Q: The target is the catabolite repression HPr-like protein from Enterocloster.

Target sequence: MVSKKFVVRHDGGMDANHAAQLVRLANQYDCNVHVEFGQKRADGKSIMNMLALGARTGDEIVIIANGPDEEYALNALEEYLDRQ

Starting binder: MSRGEAERVLAEVFREVIRIARRERLNFVQALDKAVELLSDRFGRSDPRLFHRLVAVIVRAYAEGKGKPFDPEELIRLLNSLYREGLEVIRSQ

Computed backbone of the complex, before any changes:
Amino acid sequence: MVSKKFVVRHDGGMDANHAAQLVRLANQYDCNVHVEFGQKRADGKSIMNMLALGARTGDEIVIIANGPDEEYALNALEEYLDRQ
Amino acid sequence: MSRGEAERVLAEVFREVIRIARRERLNFVQALDKAVELLSDRFGRSDPRLFHRLVAVIVRAYAEGKGKPFDPEELIRLLNSLYREGLEVIRSQ
């Protein structure tokens, strides 16, 4: 299991476009992916779950990957988020 | 995007969502996720204002339906109703 903190940089926060891209990327990997914001937790492979987090620009989230390709998954998500 | 083009694209999106939902036996959350994914692909960059209004239709359906069982035919009826609501969104612009 690996995890990392990220700040939401996307101008719309965790909006539908942002969530859709993160979910598409997470779905390429065979591990479980979850995202935490405060006391809320989302399935990182569900757009509806990700939208329900309500994270806005500037908020800190934690991405957790657990499975055979967990480090590849987290690295890919980090690269995407760094481009925001 | 013109109204006629937007209506045509919306129809293509929901036709594909329904096809995928039947083929892969998607559940309620998975079907709504697919709808947002395909709406994002077609409208997310090209017409962001329309995209956000269309997503609002899906999010409301999610809030109203979460926790409820949906058999396959109920899910298809929901998807068709979301398509019709999406048409109203386009036509009200």

A: All structures and binding outcomes here are predictions, with no experimental measurements behind them.

Q: What do p.Val29Thr and p.Glu37Asp do to the binder?

A: They are predicted to improve binding, so this mutant becomes the incumbent. On helix 2, Thr29 only grazes the target, as valine did. The shorter Asp37 keeps the salt bridge to target Arg24 and adds a hydrogen bond through its own backbone, while binder Asp41 loses its bridge to that arginine. Neither change is tested alone.

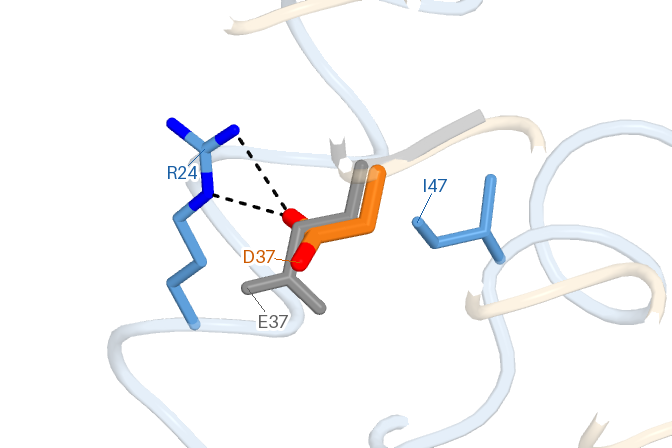
The p.Glu37Asp change beside target Arg24 and Ile47, with the old side chain gray, the new one orange and target residues blue. The close-ups each come from a single predicted structure, whose polar contacts are dashed; the description keeps to bonds found in a majority of the models.

Q: Next, p.Asp33Gln and p.Phe51Ser?

A: The mutant is far inferior by the score, with no reliable pose. Asp33 hydrogen-bonds to target Ser46 and the backbone of Ile47 and Met48, a job suited to a short carboxylate. Phe51, on helix 3, covers target Ala16 and Asn17. Either loss could matter.

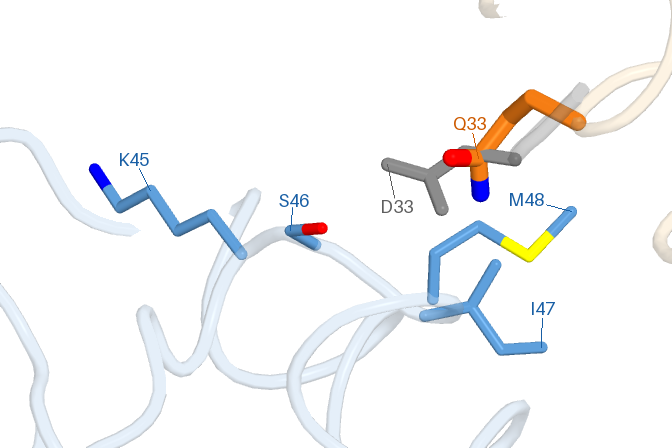
The p.Asp33Gln change near target Ser46, Ile47 and Met48.

Q: What about p.Val36Lys, p.Asp41Ile and p.Val55Glu?

A: They are predicted to impair binding severely, leaving the placement uncertain. Val36 rests against target Ile47 and Met48, and Val55 against Ala16, so burying charges there is probably costly. Asp41 only skims target Arg24.

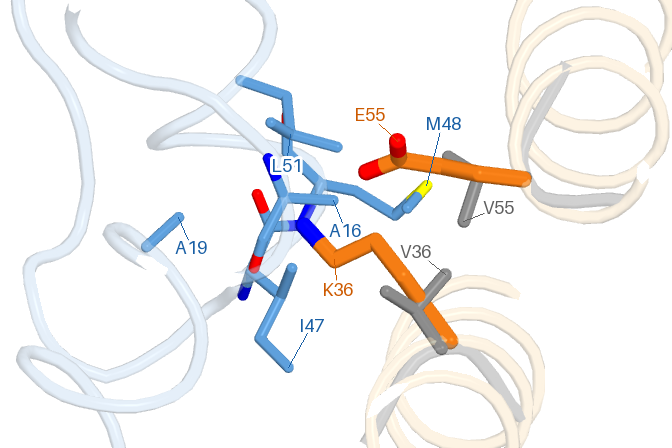
The p.Val36Lys and p.Val55Glu changes, overlaid on the incumbent's pose near target Ala16, Ile47 and Met48.

Q: And p.Ser40Ala, p.Asp41Glu and p.Gly44Arg?

A: This mutant is greatly inferior by the score and has no dependable pose. Ser40 and the backbone of Gly44 both hydrogen-bond to target Asn17. Alanine lacks the hydroxyl, and arginine may crowd the close approach glycine allows. Glu41 lengthens a marginal residue.

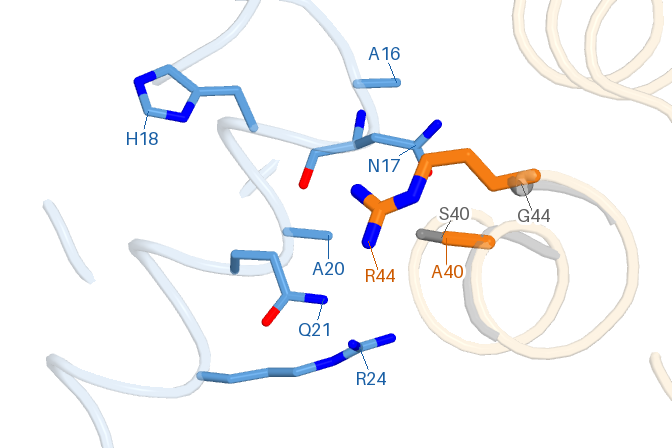
The p.Ser40Ala and p.Gly44Arg changes, superimposed on the incumbent's pose near target Asn17, Ala20 and Gln21.

Q: How do p.Leu32Met, p.Asp33Gln and p.Gly44Tyr fare?

A: Together they are predicted to impair binding sharply, and the docking is unresolved. Methionine might preserve Leu32's nonpolar contact with target Met48, so suspicion falls more on losing the Asp33 carboxylate or adding a ring beside target Asn17.

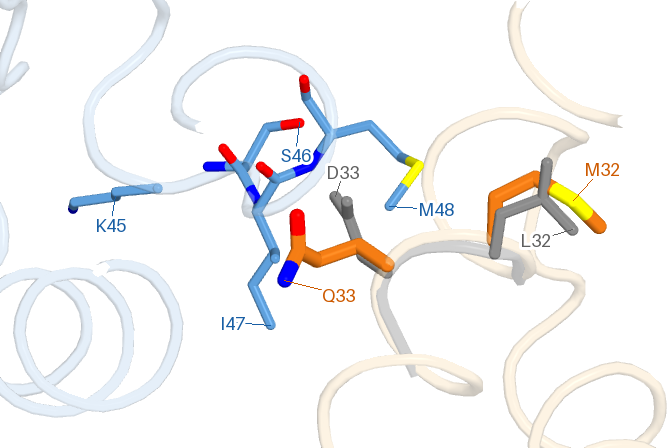
The p.Asp33Gln and p.Leu32Met changes, overlaid on the incumbent's pose beside target Ser46, Ile47 and Met48.

Q: Suppose the changes are p.Asp33Glu, p.Ser40Gln and p.Val55Trp?

A: By the score, that is far inferior, with no trustworthy complex. All three side chains grow. Glu33 keeps the charge but may overshoot the target's backbone, while Gln40 and Trp55 may not fit against target Asn17 and Ala16.

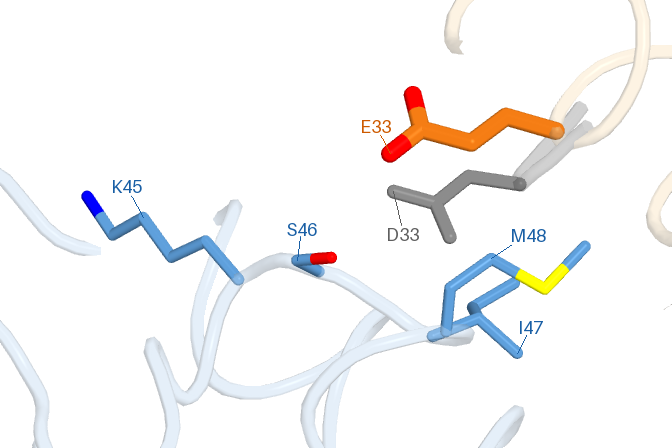
The p.Asp33Glu change beside target Ser46, Ile47 and Met48.

Q: What comes of p.Leu32Trp, p.Val36Ala and p.Phe51Leu?

A: The trio is predicted to impair binding heavily, and no convincing pose emerges. Trp32 may crowd target Met48, Ala36 offers less surface to Ile47 and Met48, and Leu51 removes the ring over Ala16. Staying nonpolar is apparently not enough.

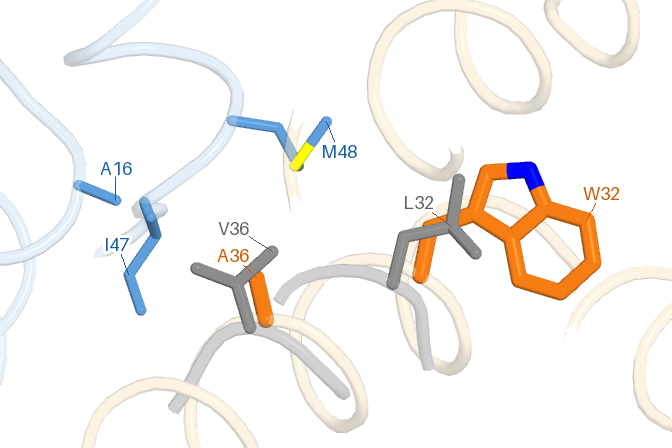
The p.Val36Ala and p.Leu32Trp changes near target Ala16, Ile47 and Met48.

Q: And p.Gly44Tyr with p.Val55Phe?

A: The pair is markedly inferior by the score, its position uncertain. Both put rings where small residues meet target Asn17 and Ala16, suggesting limited room in at least one spot.

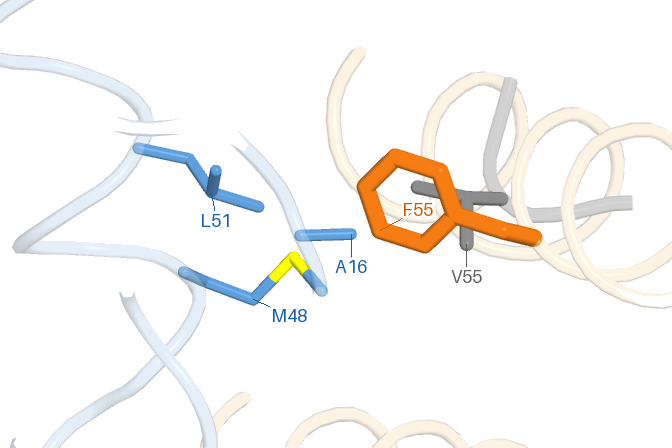
The p.Val55Phe change near target Ala16, Met48 and Leu51.

Q: What about p.Leu32Ile, p.Asp37Glu and p.Tyr62Ser?

A: They are predicted to impair binding greatly, with no firm pose. Leu32 and helix 3's Tyr62 both touch target Met48, and Tyr62 also hydrogen-bonds to Asn49. Serine is probably too short for either role, and isoleucine branches differently from leucine. Glu37 restores the starting residue.

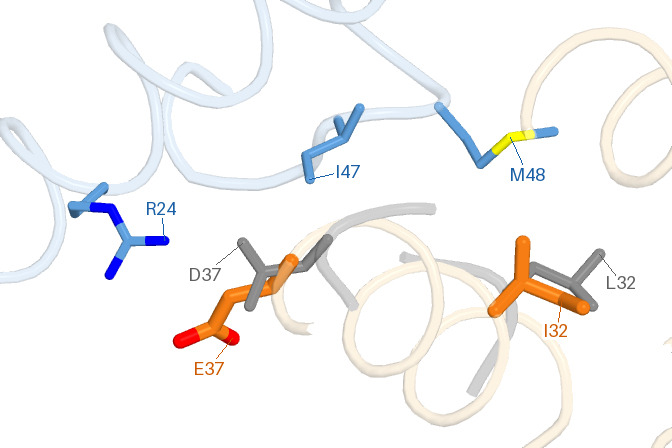
The p.Asp37Glu and p.Leu32Ile changes near target Arg24, Ile47 and Met48.

Q: How about p.Gly44Ser and p.Phe51Ser?

A: This mutant is also far inferior by the score and cannot be placed reliably. Ser51 gives up nonpolar cover for target Ala16, and even a small side chain at 44 might disturb the backbone bond to Asn17.

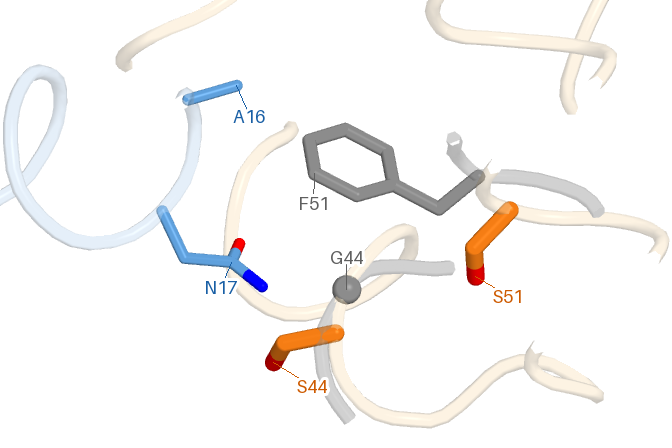
The p.Phe51Ser and p.Gly44Ser changes, laid over the incumbent's pose beside target Ala16 and Asn17.

Q: What happens with p.Asp37Glu, p.Ser40Val and p.Phe51Leu?

A: These are predicted to improve binding, and all three carry forward. Val40 trades serine's hydrogen bond for packing against target Ala16, Asn17 and Ala20. Glu37 lets go of target Arg24, which binder Asp41 picks up, and binder Leu51 only brushes Asn17. At target Met48, Asp33 gains contact and Val36 loses it. Val40's fit against the alanines is a plausible, unisolated cause.

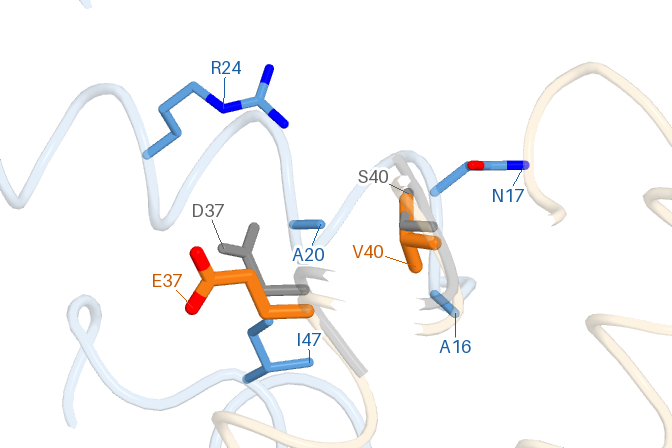
The p.Ser40Val and p.Asp37Glu changes facing target Ala16, Asn17, Ala20 and Arg24.

Q: And p.His52Asn with p.Ile76Val?

A: The mutant is about level by the score, so the incumbent stays. Neither position, on helices 3 and 4, holds the target steadily before or after. Contacts appear from binder Gly44 to target Asn17 and binder Val59 to target Met48, without evident benefit.

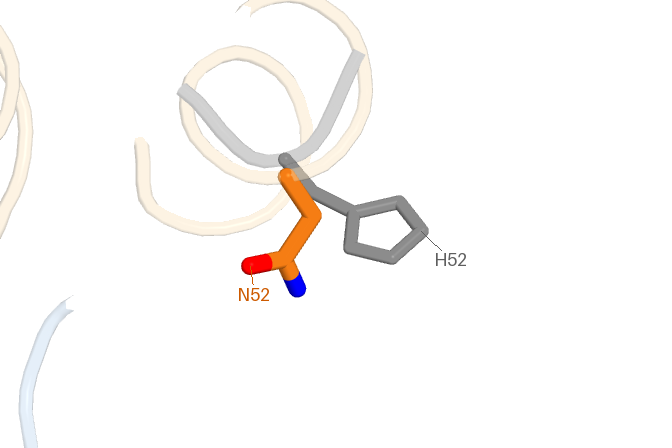
The p.His52Asn change, with no target residue close enough to draw.

Q: What of p.Ala11Arg, p.Glu37Asp and p.His52Asn?

A: They are predicted to leave binding much the same and are not kept. Asp37 regains both bonds to target Arg24 and leans on Ile47, and Gly44 bonds to Asn17. Arg11, on helix 1, and Asn52 make no lasting contact. The contacts don't explain why nothing is gained.

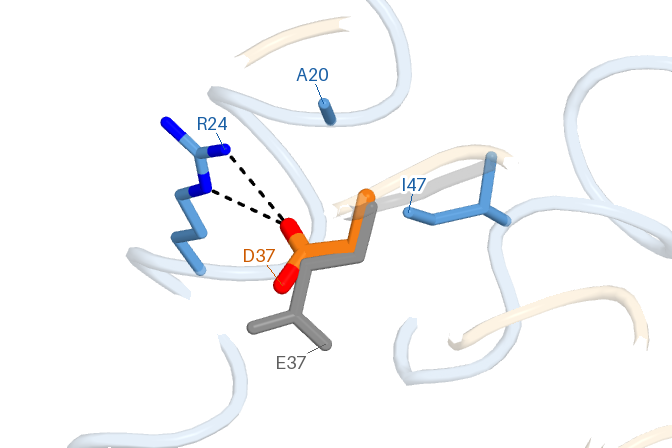
The p.Glu37Asp change near target Ala20, Arg24 and Ile47.

Q: Next, p.Thr29Phe, p.Val40Tyr and p.Val55Ile?

A: They are predicted to impair binding drastically, with the pose in doubt. Tyr40 may be too large for valine's place against target Ala16, Asn17 and Ala20. Phe29 adds bulk near target Met48, and Ile55 a little more against Ala16.

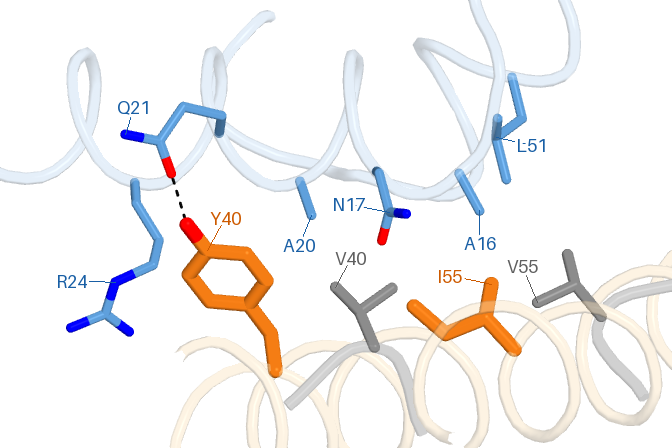
The p.Val40Tyr and p.Val55Ile changes near target Ala16, Asn17 and Ala20.

Q: How do p.Glu37Asp, p.His52Asn and p.Val59Leu do?

A: The mutant is superior by the score and becomes the incumbent. On helix 3, Leu59 packs against target Met48, which valine scarcely reached. Asp37 engages target Arg24 and Ile47, Asn52 grazes Asp15, Gly44 bonds to Asn17, and binder Leu51 settles on Ala16. Asp37 and Asn52 brought no gain alongside Arg11, so Leu59's longer reach is the likeliest reason, though it is not tested alone.

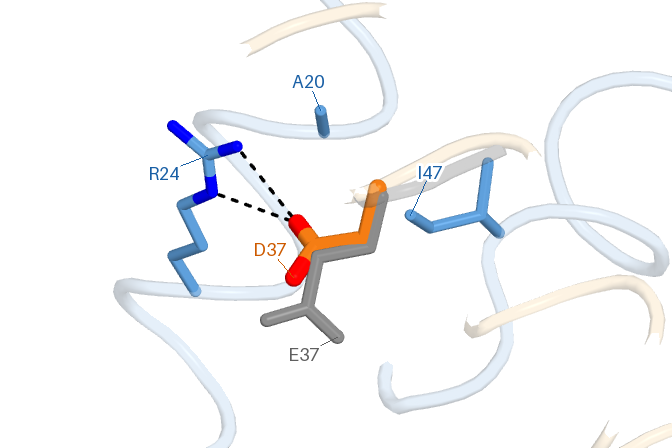
The p.Glu37Asp change alongside target Ala20, Arg24 and Ile47.

Q: And p.Ala11Ser with p.Glu16Arg?

A: Predicted binding is essentially unchanged, and the incumbent stands. Both lie on helix 1 without steady target contact, which probably explains why even a charge reversal is tolerated.

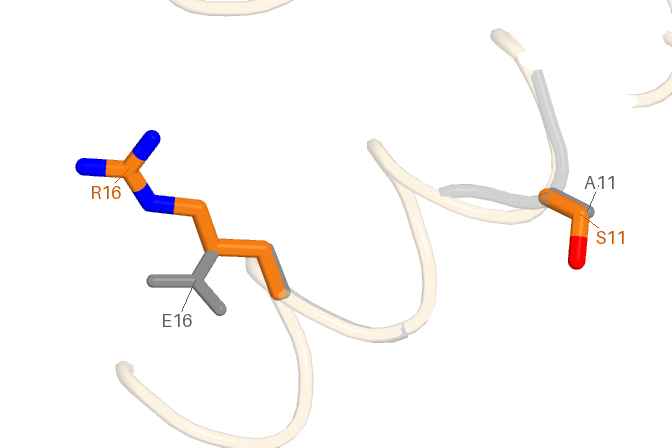
The p.Ala11Ser and p.Glu16Arg changes, with no target residue near enough to show.

Q: What about p.Asp37Glu and p.Pro72Glu?

A: The score puts them roughly even with the incumbent, which remains. Glu37 drops the bonds to target Arg24 and only skims Ile47, while position 72, on helix 4, stays out of contact. Those bonds therefore seem dispensable here.

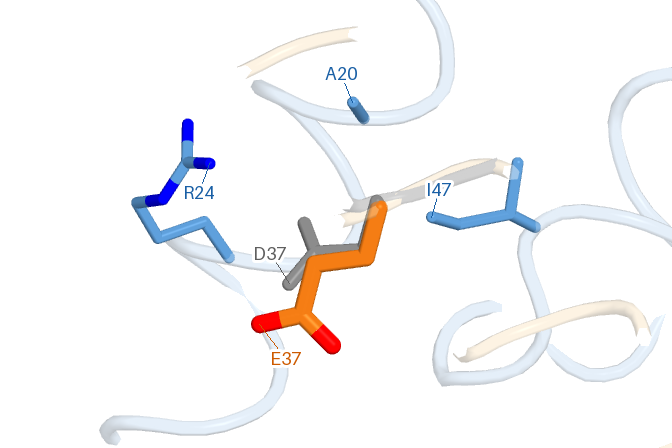
The p.Asp37Glu change near target Ala20, Arg24 and Ile47.

Q: Suppose the changes are p.Leu32Glu, p.Asp33Gly and p.Gly44Gln?

A: They are predicted to impair binding profoundly, with no credible pose. Glu32 brings charge to target Met48, Gly33 removes the side chain that bonds to Ser46 and the adjoining backbone, and Gln44 adds bulk beside Asn17. Any could be responsible.

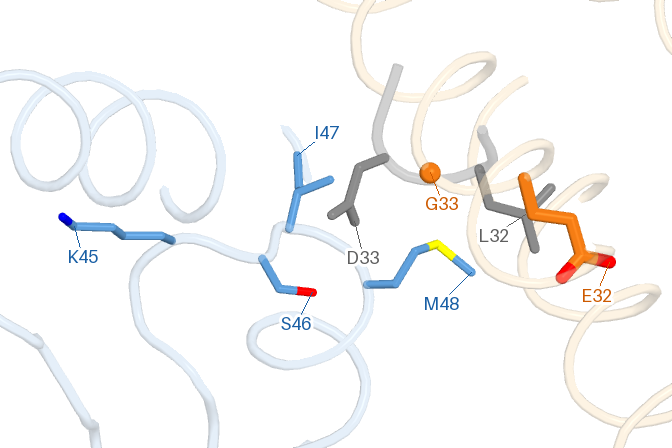
The p.Asp33Gly and p.Leu32Glu changes beside target Ser46, Ile47 and Met48.

Q: And p.Asp37Trp with p.Tyr62Trp?

A: The result is comparable by the score, so neither is kept. Trp37 swaps the salt bridge for packing across target Ala20, Val23, Arg24 and Ile47. Trp62 still touches Met48 but loses the Asn49 bond. Binder Asn52 gains bonds to target Asp15 and Ala16's backbone, while Leu32 leaves target Met48 and Asp33 leaves target Ser46. Gains and losses may cancel.

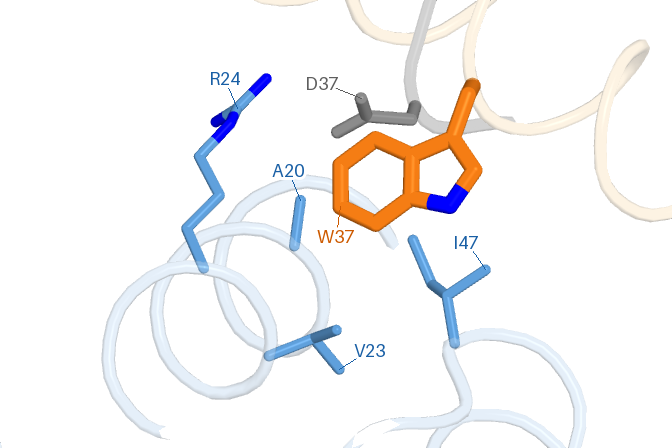
The p.Asp37Trp change against target Ala20, Val23, Arg24 and Ile47.

Q: Which design is best overall?

A: The incumbent carrying p.Val29Thr, p.Glu37Asp, p.Ser40Val, p.Phe51Leu, p.His52Asn and p.Val59Leu. It is far superior to the start by the score, and its interface is predicted with confidence.

Final binder: MSRGEAERVLAEVFREVIRIARRERLNFTQALDKAVDLLVDRFGRSDPRLLNRLVAVILRAYAEGKGKPFDPEELIRLLNSLYREGLEVIRSQ

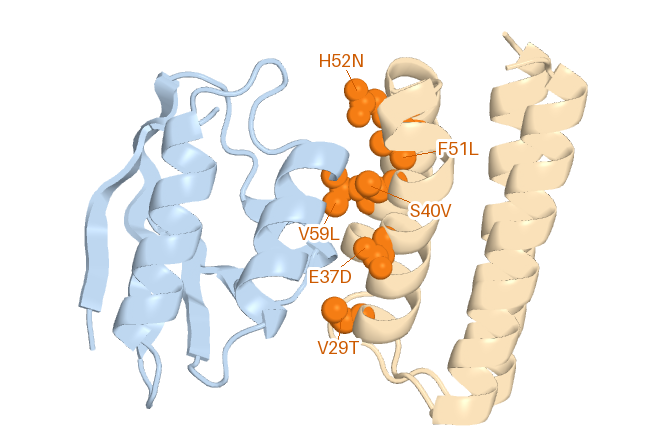
The whole final complex, with the target pale blue, the binder pale orange and side chains differing from the start as orange spheres.

Q: What does this target want from a binder?

A: The predictions favor nonpolar packing from helices 2 and 3: binder Leu32, Ile58, Leu59 and an aromatic residue at 62 around target Met48, with Val36 against target Ile47. Over target Ala16, Asn17 and Ala20, they favor compact Val40, supported at Ala16 by binder Leu51 and Val55.

They also favor keeping binder Asp33, which grips the target's backbone at Ile47 and Met48, and Gly44, whose backbone meets target Asn17. Every mutant altering either falls far behind, though always alongside other changes. Binder Asp37 and Asp41 pair with target Arg24, but position 37 also accepts glutamate or tryptophan.

The modelled results argue against charges at binder positions 32, 36 and 55, large rings at 32, 40, 44 and 55, and serine at 51 or 62. Because those changes come in combination, each warning is an inference.